The starting design is a nanobody against a chemoreceptor zinc-binding domain-containing protein.

Target sequence: MGLDVSHDAFNGAYSAFNRFRWFVLKSIGGSYPPHGNKELNEGYWYFGDGYSPETHKGLTEFLKHSDCDGEISPEMCKIVADELEEIMPQIEKLAETEESYGHIKGNGGYVEVTKRFIEGCRLAHERNEPLEFL

Starting nanobody: EVQLVESGGRLVRTGGSLRLSCAASGDTDRIKIVGWFRQAPGKEREVVAEIEVLRNKTWHADFVKGRFTISRDNAKNTVYLQMNSLKPEDTAVYYCAAMDYDNPGGDFYHWGQGTQVTVSS

Numbering is sequential along each chain, not by antibody convention. The binder's CDR2 sits against the target's helical Tyr14 and Ser15 and its Asp67–Asp69 loop. CDR1 adds a salt bridge to target Asp67, while CDR3 reaches target Arg19, Tyr32 and His35.

All structures and binding effects here come from computation, not experiment. Each variant alters the template, meaning the best binder so far.

## Variant 1

Q: Binder Arg30 grazes target Gly36 and Asn37. What does p.Arg30Tyr do?

A: The modelled interaction is essentially unchanged, so Arg30 stays. Tyrosine rests against target Lys38, apparently adding little.

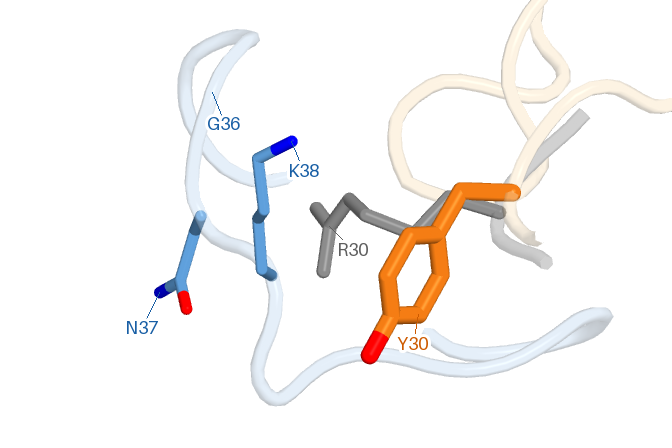
p.Arg30Tyr, with the old side chain gray, the new one orange, and target Gly36, Asn37 and Lys38 blue. Here and below, any dashes link polar atoms that lie close in one sampled model; the description keeps to bonds found in a majority of the models.

## Variant 2

Q: Binder Glu52 lies against target Tyr14 and Cys68, close to Asp67. How does p.Glu52Leu fare?

A: The modelled interface improves, and Leu52 enters the template. Leucine keeps both packing partners, and probably helps by removing repulsion from target Asp67. Binder Trp59 also gains contact with target Gly12.

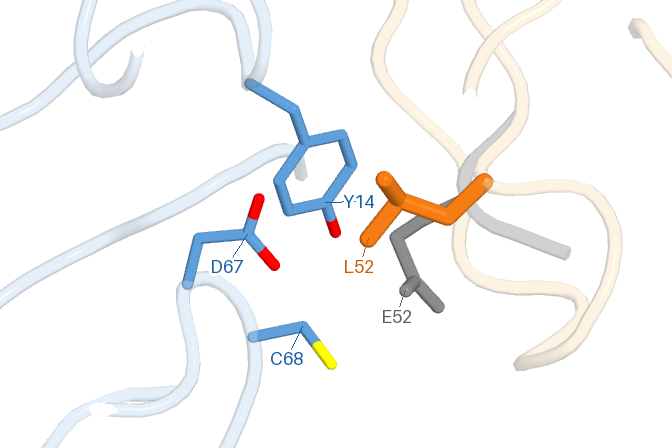
p.Glu52Leu beside target Tyr14, Asp67 and Cys68.

## Variant 3

Q: Binder Glu50 hydrogen-bonds to the target's Tyr14 and Ser15 backbone and Ser15 side chain. What follows from p.Glu50Thr?

A: The modelled interaction gets much weaker, so Glu50 remains. No reliable binding arrangement emerges. Threonine is presumably too short to make those bonds, and it lacks the charge.

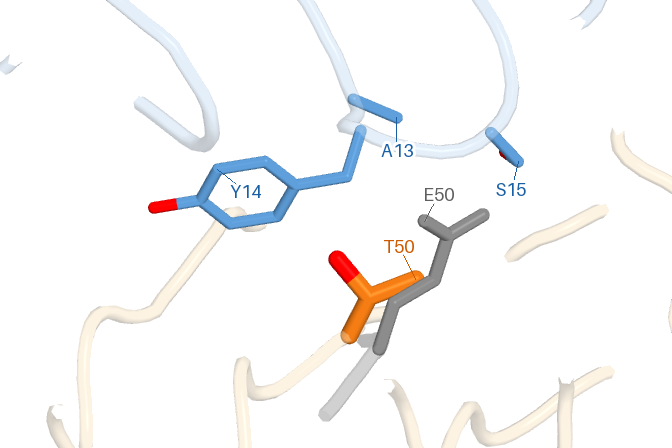
p.Glu50Thr with target Ala13, Tyr14 and Ser15.

## Variant 4

Q: Binder Asp27 only brushes target Lys38. What is the effect of p.Asp27Tyr?

A: The predicted effect is neutral, and the template stands. Tyrosine makes equally marginal contact, suggesting a peripheral position.

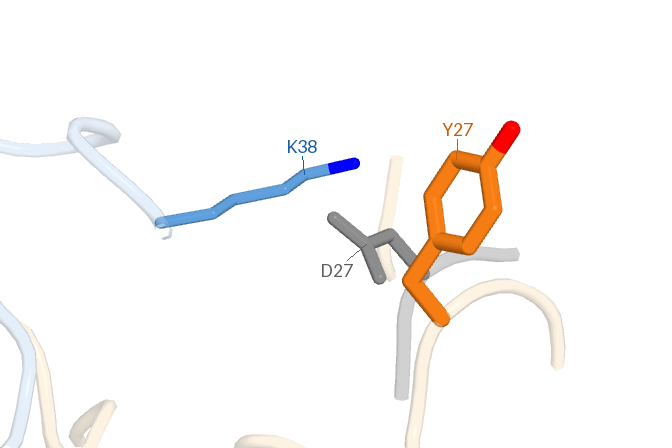
p.Asp27Tyr near target Lys38.

## Variant 5

Q: Binder Met99 leans on target Ser15. What happens with p.Met99Lys?

A: The variant is far inferior by the score and is dropped. Lysine contacts and hydrogen-bonds to target Asn18, while binder Lys32 loses its bond to that residue and binder Pro104 leaves target Tyr32. Partly burying a charge may cost more than the new bond repays.

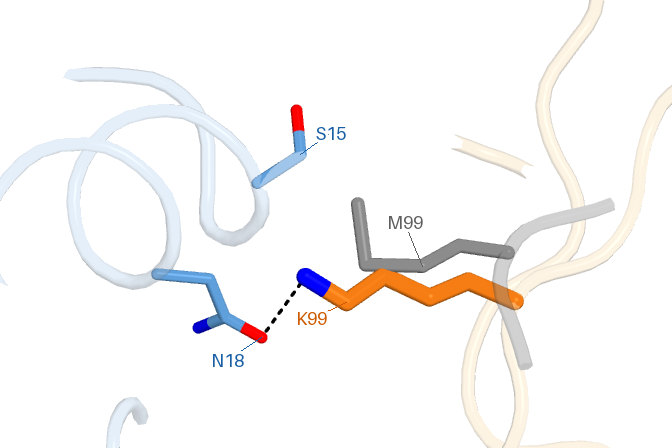
p.Met99Lys with target Ser15 and Asn18.

## Variant 6

Q: Binder Phe108 also touches target Ser15. How does p.Phe108Leu compare?

A: It is expected to reduce affinity, so Phe108 stays. Leucine finds no lasting contact, and the backbone hydrogen bond between binder Thr58 and target Gly2 disappears. The larger ring may help seat the whole binder.

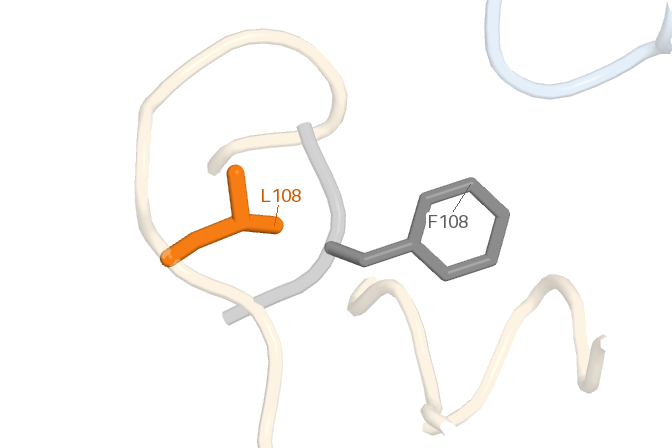
p.Phe108Leu, with the old binder overlaid on the new pose and no target residue near enough to draw.

## Variant 7

Q: Binder Asp102 hydrogen-bonds to the backbone of target Gly36 and Asn37. What does p.Asp102Leu do?

A: The modelled interface holds level, and Asp102 is retained. Leucine lies against target Glu42 instead, perhaps offsetting the lost bonds.

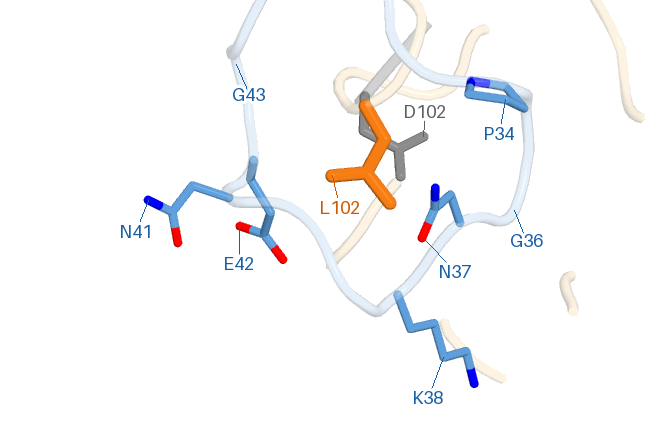
p.Asp102Leu among target residues including Gly36, Asn37 and Glu42.

## Variant 8

Q: Binder Asp27 skims target Lys38, binder Arg30 target His35 and Gly36, and binder Asn103 target Tyr32 and His35. Binder Arg55 contacts target Cys68 and salt-bridges to Asp69. What comes of p.Asp27Met + p.Arg30Leu + p.Arg55Lys + p.Asn103Asp?

A: The modelled interface deteriorates, and none is kept. Binder Lys55 preserves arginine's contacts and Leu30 meets target Lys38, while binder Met27 and Asp103 make little or no contact. These contacts neither explain the decline nor single out a substitution.

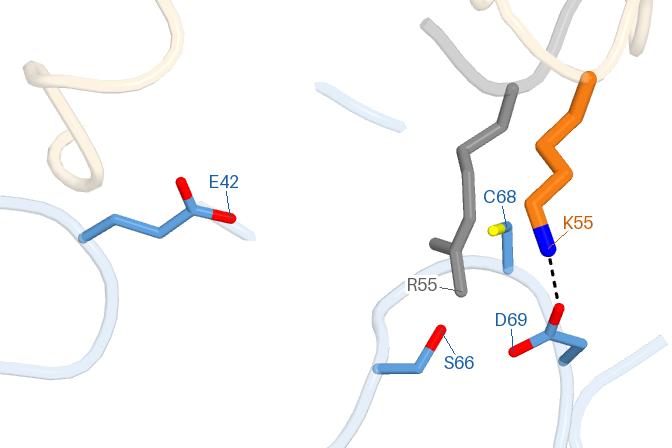
p.Arg55Lys with target Glu42, Ser66, Cys68 and Asp69.

## Variant 9

Q: Binder Asp107 forms a salt bridge with target Arg19. How does p.Asp107Ser fare?

A: Predicted affinity hardly moves, leaving the template unchanged. Serine only grazes target Arg19, while binder Asp102 gains contact with target His35. The bridge appears dispensable.

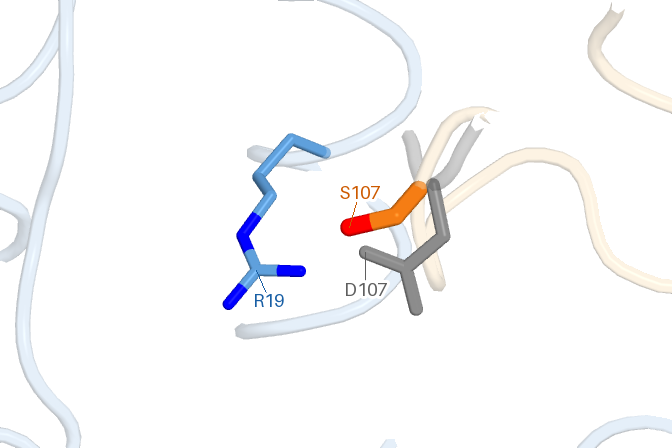
p.Asp107Ser near target Arg19.

## Variant 10

Q: Binder Leu52 contacts target Tyr14 and Cys68, binder Asp100 hydrogen-bonds to target His35, and binder Tyr101 meets target Glu42. Binder Gly106 skims target Ser15, Asn18 and Arg19. What follows from p.Leu52Phe + p.Asp100Leu + p.Tyr101Arg + p.Gly106Lys?

A: The predicted effect is strongly negative, and the set is discarded. The binder cannot be placed reliably. Crowding or added positive charge could be responsible, but the substitutions' effects cannot be separated.

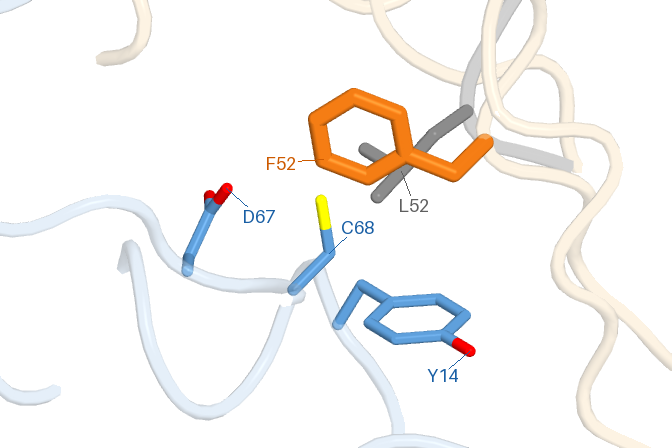
p.Leu52Phe beside target Tyr14, Asp67 and Cys68.

## Variant 11

Q: Binder Lys57 lies along target Tyr14 and Cys68. What happens with p.Lys57Arg?

A: The modelled interaction gets stronger, and Arg57 joins the template. Arginine keeps both contacts and adds a hydrogen bond to the target's Cys68 backbone, which its longer side chain probably reaches more readily.

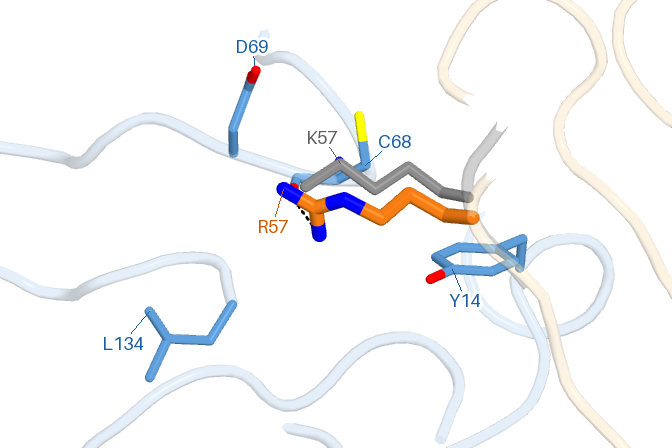
p.Lys57Arg with target Tyr14, Cys68, Asp69 and Leu134.

## Variant 12

Q: Binder Gly105 makes glancing contact with target Asn18, Arg19, Trp22 and Tyr32. What does p.Gly105Ile do?

A: It is expected to enhance affinity and is carried forward. Isoleucine nestles against target Trp22 and Tyr32, and its backbone hydrogen-bonds to target Arg19. Binder Asn103 also bonds to the target's Pro33 backbone. Covering aromatic surface that glycine leaves open plausibly contributes.

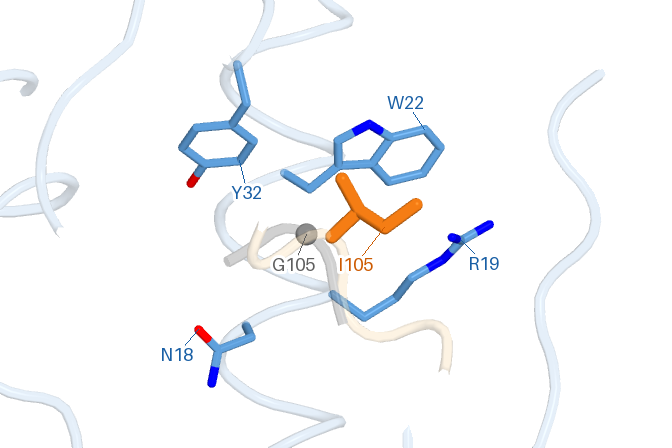
p.Gly105Ile among target Asn18, Arg19, Trp22 and Tyr32.

## Variant 13

Q: Binder Asp29 and Val34 lack persistent target contacts. Binder Met99 now touches target Asn18, and binder Asn103 engages target Pro33 and His35. How does p.Asp29Phe + p.Val34Ile + p.Met99Leu + p.Asn103Ser compare?

A: The variant is superior by the score and becomes the template. Phe29 meets target Lys38, Leu99 spans target Ser15 and Asn18, and the binder's Gly106 backbone bonds to target Asn18. Ile34 stays clear of the target, Ser103 gives up the Pro33 bond, and binder Asp100 and Pro104 lose contacts. Better nonpolar packing may outweigh these losses, though no single substitution can be credited.

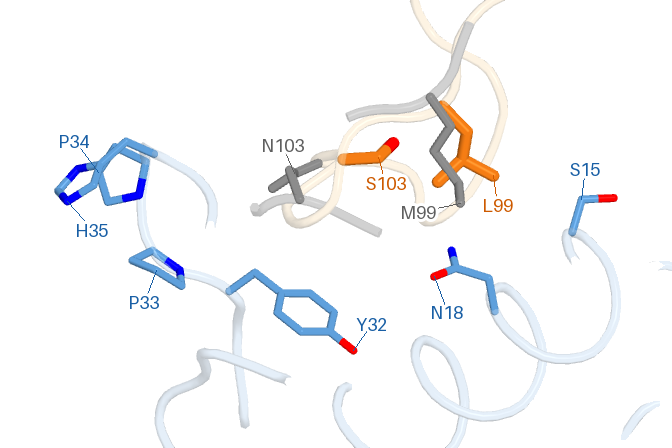
p.Asn103Ser + p.Met99Leu with target Ser15, Asn18 and Tyr32 through His35.

## Variant 14

Q: Binder Lys32 hydrogen-bonds to target Asn18 and pairs with target Asp67, near the target's positive Arg21. What is the effect of p.Lys32Arg?

A: The modelled interaction gets weaker, so Lys32 remains. Arginine keeps the salt bridge and the like-charged neighbour but loses the Asn18 bond. That loss probably outweighs renewed contact between binder Asp100 and target His35.

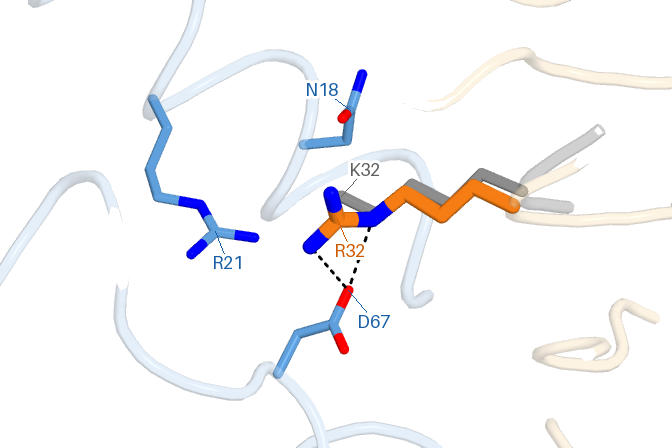
p.Lys32Arg with target Asn18, Arg21 and Asp67.

## Variant 15

Q: Binder Glu50 still hydrogen-bonds to target Tyr14 and Ser15 and presses against the latter. What comes of p.Glu50Gln?

A: The modelled interface deteriorates sharply, and Glu50 stays. Glutamine keeps the hydrogen bonds but loses the close fit against target Ser15. Together with the threonine result, this suggests that charge matters: a carboxylate is a strong partner for backbone NH groups at the start of a helix.

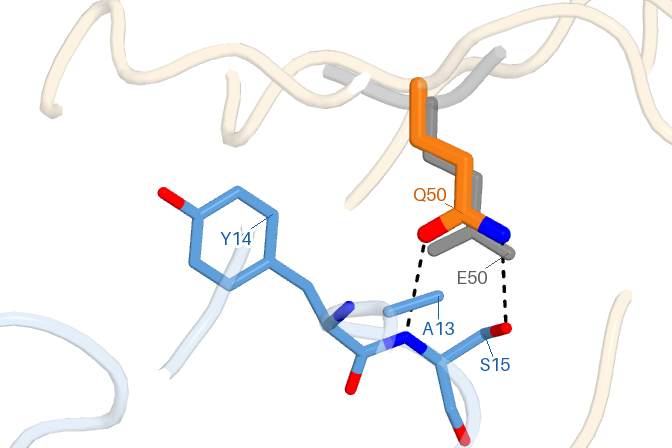
p.Glu50Gln with target Ala13, Tyr14 and Ser15.

## The resulting design

The best design overall is variant 13: EVQLVESGGRLVRTGGSLRLSCAASGDTFRIKIIGWFRQAPGKEREVVAEILVLRNRTWHADFVKGRFTISRDNAKNTVYLQMNSLKPEDTAVYYCAALDYDSPIGDFYHWGQGTQVTVSS

It carries p.Asp29Phe + p.Val34Ile + p.Glu52Leu + p.Lys57Arg + p.Met99Leu + p.Asn103Ser + p.Gly105Ile. It is far superior to the start by the score, and its interface is confidently predicted.

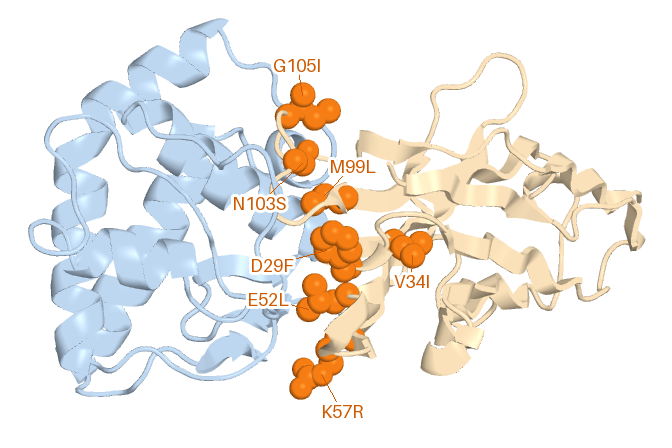
The final complex, with the target pale blue, the binder pale orange and substituted side chains as orange spheres.

## What this target wants

The predictions favor a binder anchored at target Tyr14 and Ser15 by a glutamate at position 50, supported by binder Ile33, Trp59, Phe108 and a nonpolar residue at 99. Around target Asp67 and Cys68, they prefer binder Leu52 for uncharged packing, Arg57 for a bond to the target backbone, and Lys32, which also reaches target Asn18. They favor isoleucine over glycine at binder position 105, although only its backbone bond to target Arg19 persists in the final model.

On the binder, the predictions argue against neutralizing Glu50, placing an acid at 52 or lysine at 99, shrinking Phe108, or swapping Lys32 for arginine. The single substitutions tried at 27, 30, 102 and 107 make little computed difference.